The binder covers a surface of the YbaK prolyl-tRNA synthetase associated domain-containing protein from Lactobacillaceae where strands, short stretches of helix and loops bring hydrophobic side chains together with several positively charged ones.

Target sequence: MVYATKEQAIALLENLQINYKMIEHPPLWTMNDPHAPKGLPEVKNLLIKKKKSDQYYLFLTTNKPVDFKLLAVQLETSRNKLKFASEAELEGILHVVSGMVTPLALPNDIYHKVQVLIDADLQKLPAISAHPNVNTATIIISYEDLIKLLESIGYIPQIIQQDYCL

Starting minibinder, 65 residues: MDFSGMTREEIKDYFEDLADDVVMDLEDDYYSSGSYTRAELKALMKPAREYYDKKAQAALRKKFN

Predicted starting complex, target first:
């Protein structure tokens, strides 16, 4: 298996002329890793599978616990039809390992199995963070540029509410 | 619990889905918390899977002898 590289992620950003900052750091495996530089935007990148199908979702969300029942309703399914993608599925679809899931790996989704989901609350963050295919760096871009990136590579994100105000 | 009209596979799927729900919450917490390693996450997931596997086997024995 040939894994997605940091250089491929950077080339994608530069080819699209996206302004980004990159911060290098020790390997980070989770959002609240004690080795994380302070002040990084807290964006989780979750690859979720619809069971017994070839449908996957890349869900970009805040660091709050995910309400998977509310997510499933918005996907017109039920919570028990969803699970996290396996490590083999991460490697096969995006060419990344656990902890390195990122929208910057979406060019590897050549069969277009992934639907992008964006937590509505991401618009409230000062910026969006994502790994450049490795967990030893973090890129920071604007929300607007995240949308530009996704559309430029053929993904129309679905906006997900994770908060009931009723 | 009444599993009338369910096949052996449907009963297995039912308990596997319950285990998957618990595991999804653990996985989400792992990515948020930073408190433990991936190996420790797997060790937390194992009892949940074992519990529901035992429930599935008990249900299958009750229905199919």

The binder's first helix makes most of the contacts. Its M24 rests against target F68, L82, K83 and F84, while its aspartates form salt bridges with target K44, K51, K52 and R79. All structures and binding changes here are computed, not measured. Mutations always refer to the binder.

Round 1. What do E27→D and Y30→Q do to the starting design?

Prediction: Binding is predicted to be much weaker, and the starting design remains the running best. Binder E27 and Y30 originally lie against target F84 and T30, respectively. Shortening one and removing the other's ring may cost useful packing, but the variant cannot be placed reliably on the target.

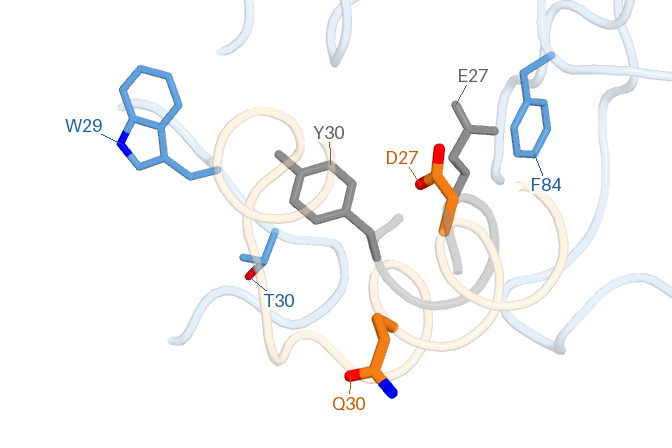
E27→D and Y30→Q, with old side chains in gray, new ones in orange, and target W29, T30 and F84 in blue. In every panel, a dashed line is a polar contact in that particular model; some don't hold up in repeat predictions, and the text doesn't count them.

Round 2. How does the design respond to E27→Q and K46→R?

Prediction: Predicted binding is essentially unchanged, and neither mutation is kept. Glutamine meets target F84 as glutamate does, suggesting that this contact needs no charge. Binder position 46 has no lasting contact with either side chain.

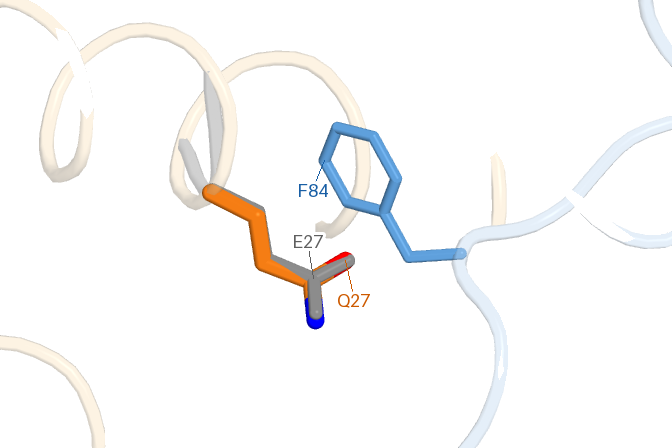
E27→Q beside target F84.

Round 3. What follows from D13→E, D17→N, D21→N and Y36→F?

Prediction: Stronger predicted binding makes this the running best. Binder E13 keeps the salt bridge to target K52, while N17 replaces the one to target K51 with a hydrogen bond. Binder N21 gives up its charge pairing with target R79 but stays against it and adds a hydrogen bond to target N80. Binder position 36 remains off the interface, and Y31 loses contact with target F84. Neutral amides seem to suit this polar patch, though no single mutation can take the credit.

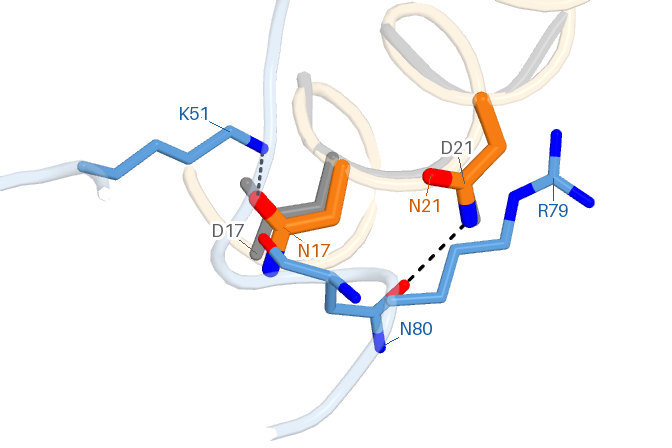
D21→N and D17→N with target K51, R79 and N80.

Round 4. What is the effect of D25→E with D28→I?

Prediction: Predicted binding is far weaker, so both are dropped. Binder E25 still pairs with target R79. Isoleucine at 28 touches target F68 and F84, but cannot reproduce aspartate's salt bridge to target K44 or its hydrogen bond to the target V66 backbone. The binder shifts, gaining some contacts while its N17 loses hold of target K51 and N80. Loss of a polar anchor at 28 is a plausible cause.

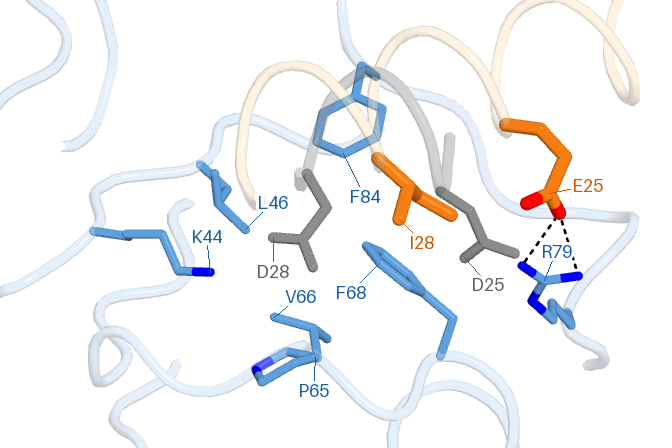
D28→I and D25→E with target residues including K44, V66, F68, R79 and F84.

Round 5. How do Y31→W and R38→K fare?

Prediction: They leave predicted binding about the same and are not retained. Tryptophan preserves the backbone hydrogen bond to target M31, exchanging tyrosine's contact with target L46 and hydrogen bond to S98 for packing against target S98 and G99. These changes may offset each other. Binder K38 maintains the salt bridge to target E87.

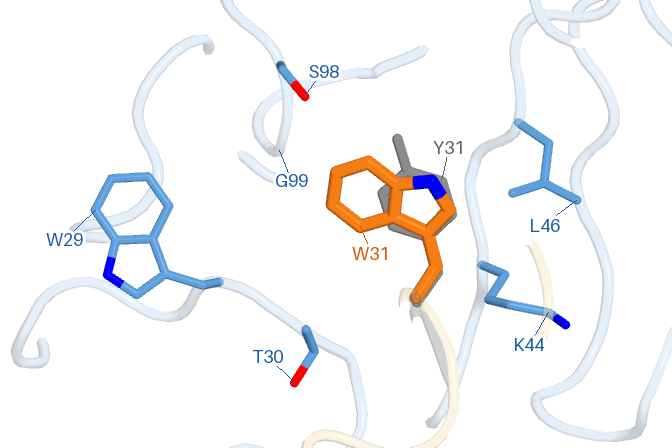
Y31→W near target L46, S98 and G99.

Round 6. What happens with Y31→M and A56→G?

Prediction: The pair gives stronger predicted binding and joins the running best. Tyrosine's hydrogen bonds disappear, but methionine settles against target L46 and F84, and binder S32 gains a hydrogen bond to the target N63 backbone. A flexible nonpolar chain may fit this hydrophobic spot better than a ring. Binder G56 makes no steady contact, although an indirect contribution is possible.

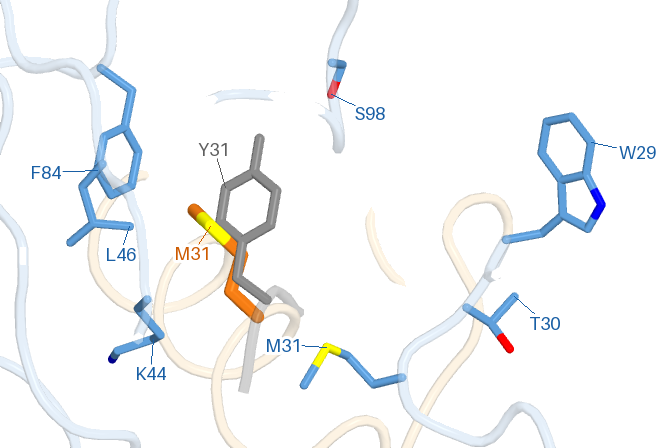
Y31→M near target M31, L46, F84 and S98.

Round 7. Where do Y30→F and S35→I take the design?

Prediction: Predicted binding is weaker, and the running best stands. Binder Y30 grazes target W29 and T30, whereas F30 has no steady partner; I35 only brushes target T30. Binder M31 loses target F84, and binder K42 replaces R38 as the partner of target E87. This rearrangement may outweigh the contacts gained, which include a backbone hydrogen bond from binder G34 to target T30.

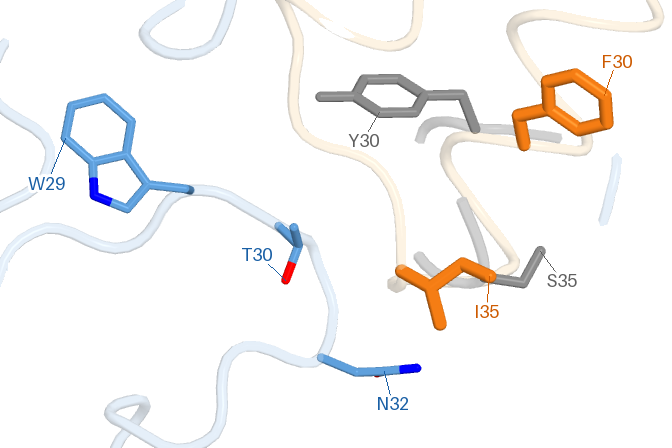
Y30→F and S35→I with target W29, T30 and N32.

Round 8. What comes of N21→E and E27→T?

Prediction: The variant is set aside with weaker predicted binding. Binder E21 stays against target R79 but lacks asparagine's hydrogen bond to target N80. Threonine still meets target F84, yet binder M24 and M31 lose target I48 and F84, respectively. Either the missing bond or the looser packing could matter.

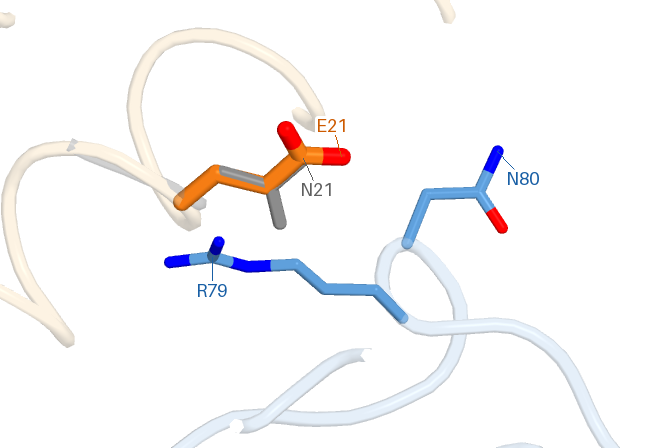
N21→E beside target R79 and N80.

Round 9. What results from E13→D, M24→F, S35→Q and F36→L?

Prediction: Much weaker binding is predicted, and none is carried forward. In the running best, M24 nestles among target I48, F68, L82, K83 and F84, where a rigid ring may not fit. Aspartate at binder position 13 already pairs with target K52 in the starting design, and positions 35 and 36 have no steady contacts to lose. Suspicion therefore falls on M24→F, but no dependable bound structure emerges to check it.

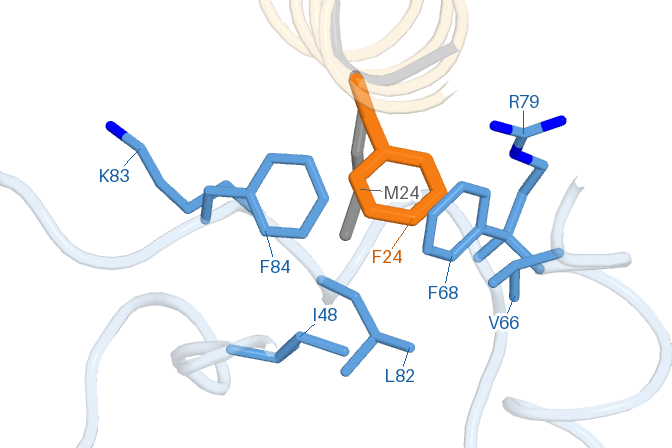
M24→F, laid onto the earlier design's pose, among target I48, F68, L82, K83 and F84.

Round 10. How does E27→Q perform alongside P47→A?

Prediction: Predicted binding is stronger, and both enter the running best. Binder position 27 keeps its contact with target F84, and position 47 stays off the interface, so the contacts do not explain the gain. Replacing proline may steady the binder's second helix. That would fit the neutral result with E27→Q in round 2, although neither round isolates a mutation.

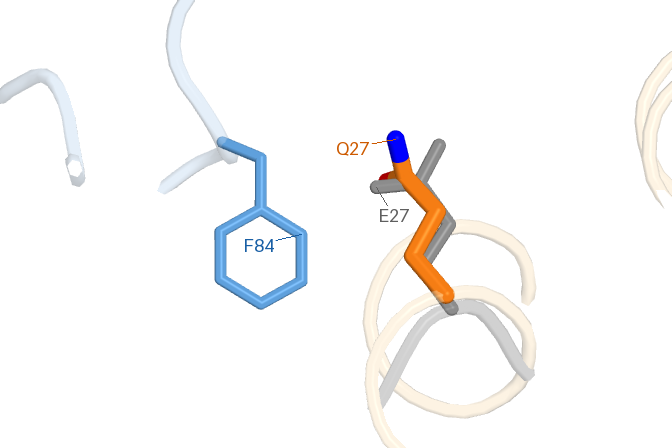
E27→Q next to target F84.

Round 11. What do N21→W and M31→N bring?

Prediction: They make predicted binding far weaker and are discarded. Tryptophan leans on target R79 and N80 without the hydrogen bond to N80. Binder N31 keeps the backbone bond to target M31 but loses target L46, and binder M24 loses target I48. A short polar group is probably a poor partner for leucine, though the bulk at 21 may also contribute.

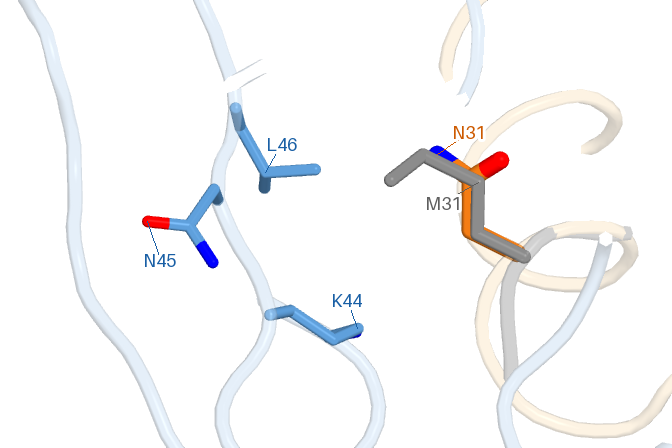
M31→N with target K44, N45 and L46.

Round 12. How does the design fare with N21→D and S33→N?

Prediction: With weaker predicted binding, it does not replace the running best. Binder D21 regains the salt bridge to target R79 at the expense of the hydrogen bond to target N80. Binder position 33 keeps its backbone bond to target N32. Together with rounds 3, 8 and 11, this suggests that bonding to N80 is worth more than another charge pair.

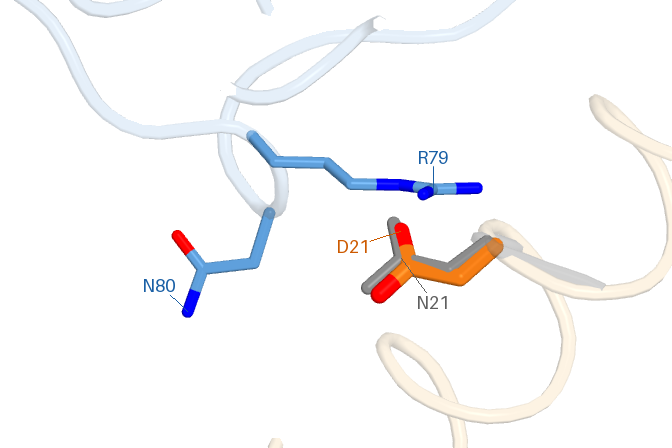
N21→D beside target R79 and N80.

Round 13. What is the outcome of E13→L and Q27→L?

Prediction: Predicted binding becomes much weaker, and both are rejected. Leucine cannot replace binder E13's salt bridge to target K52, which may explain the loss. Whether L27 preserves glutamine's contact with target F84 is unknown, because the variant's placement is too uncertain.

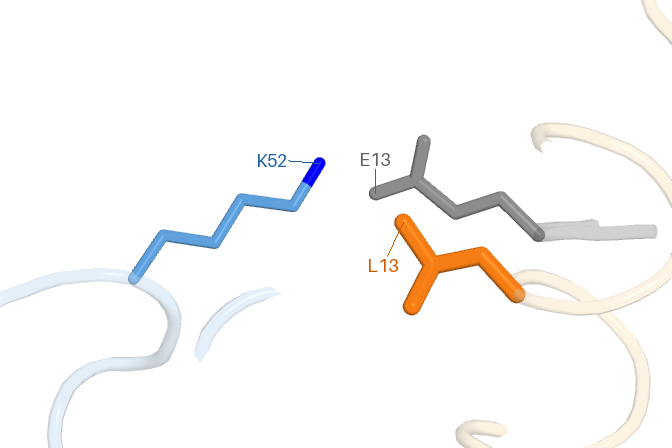
E13→L, laid onto the earlier design's pose, near target K52.

Round 14. What about D20→N with K42→I?

Prediction: There is little change in predicted binding, so the running best stays. Binder position 20 trades its salt bridge with target K51 for a hydrogen bond to the target L82 backbone and contact with K83. The new contacts may compensate, even as binder M24 loses target I48. Binder position 42 has no steady partner before or after.

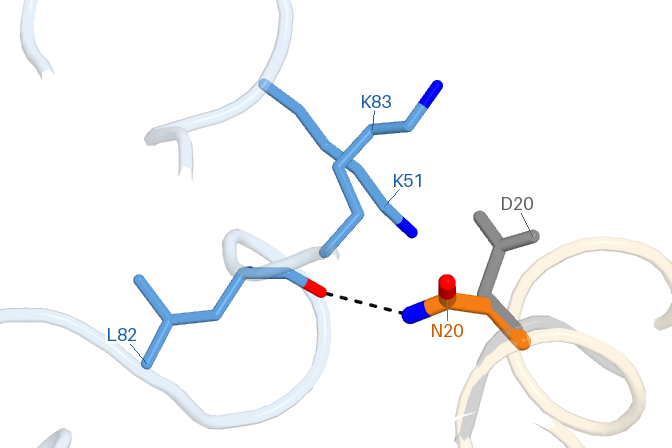
D20→N with target K51, L82 and K83.

Round 15. How do R38→K and K62→A compare with the running best?

Prediction: Predicted binding holds about level, and neither is adopted. As in round 5, lysine takes over arginine's salt bridge to target E87, suggesting that either positive side chain serves. Binder position 62 remains off the interface.

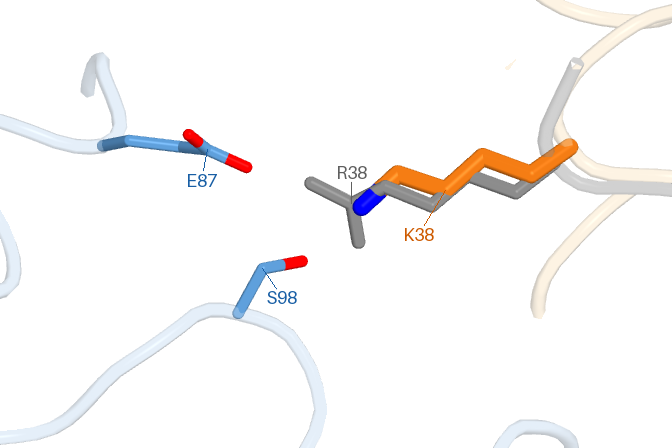
R38→K near target E87 and S98.

Round 16. What happens when D25→S accompanies Q27→R?

Prediction: Far weaker predicted binding rules the pair out. Serine reduces the salt bridge with target R79 to a hydrogen bond, arginine still touches target F84, and the binder shifts position. Removing a negative charge while adding a positive one probably suits this basic surface poorly.

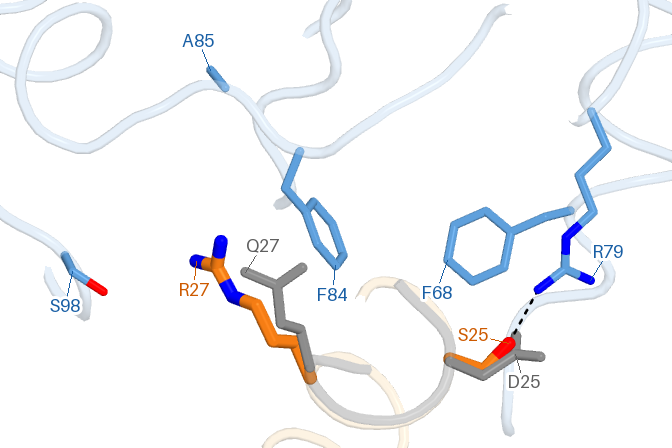
Q27→R and D25→S with target residues including F68, R79 and F84.

The overall best is the design from round 10, with much stronger predicted binding than the start. It carries D13→E, D17→N, D21→N, E27→Q, Y31→M, Y36→F, P47→A and A56→G.

Final sequence: MDFSGMTREEIKEYFENLADNVVMDLQDDYMSSGSFTRAELKALMKAAREYYDKKGQAALRKKFN

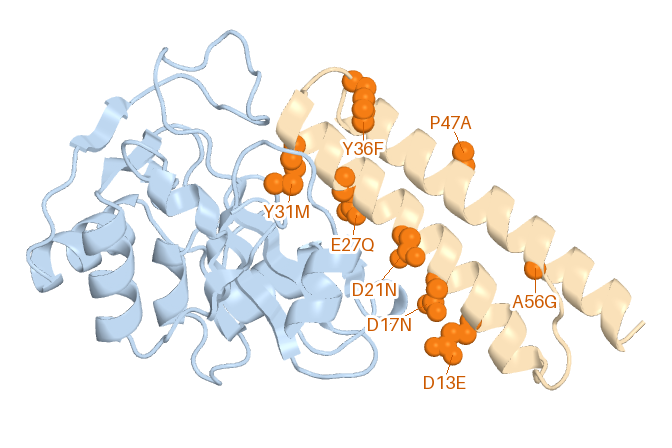
The final complex, with the target in pale blue, the binder in pale orange, and side chains that differ from the start as orange spheres.

Because the mutations come in groups, the preferences at single positions are inferences. The predictions favor flexible hydrophobic side chains on the binder's first helix: M24 among target I48, F68 and F84, and M31 against target L46. Around these they favor acids at binder positions 13, 25 and 28, facing target K52, R79 and K44, and asparagines at 17 and 21, hydrogen bonding to target K51 and N80. Glutamine or glutamate suits binder position 27, tyrosine suits 30, aspartate or asparagine serves at 20, and arginine or lysine at 38 pairs with target E87.

The predictions disfavor binders with a ring at 24, a short polar residue at 31, a hydrophobic replacement at 13 or 28, an acid or bulky group at 21, or a more positive charge across 25 and 27.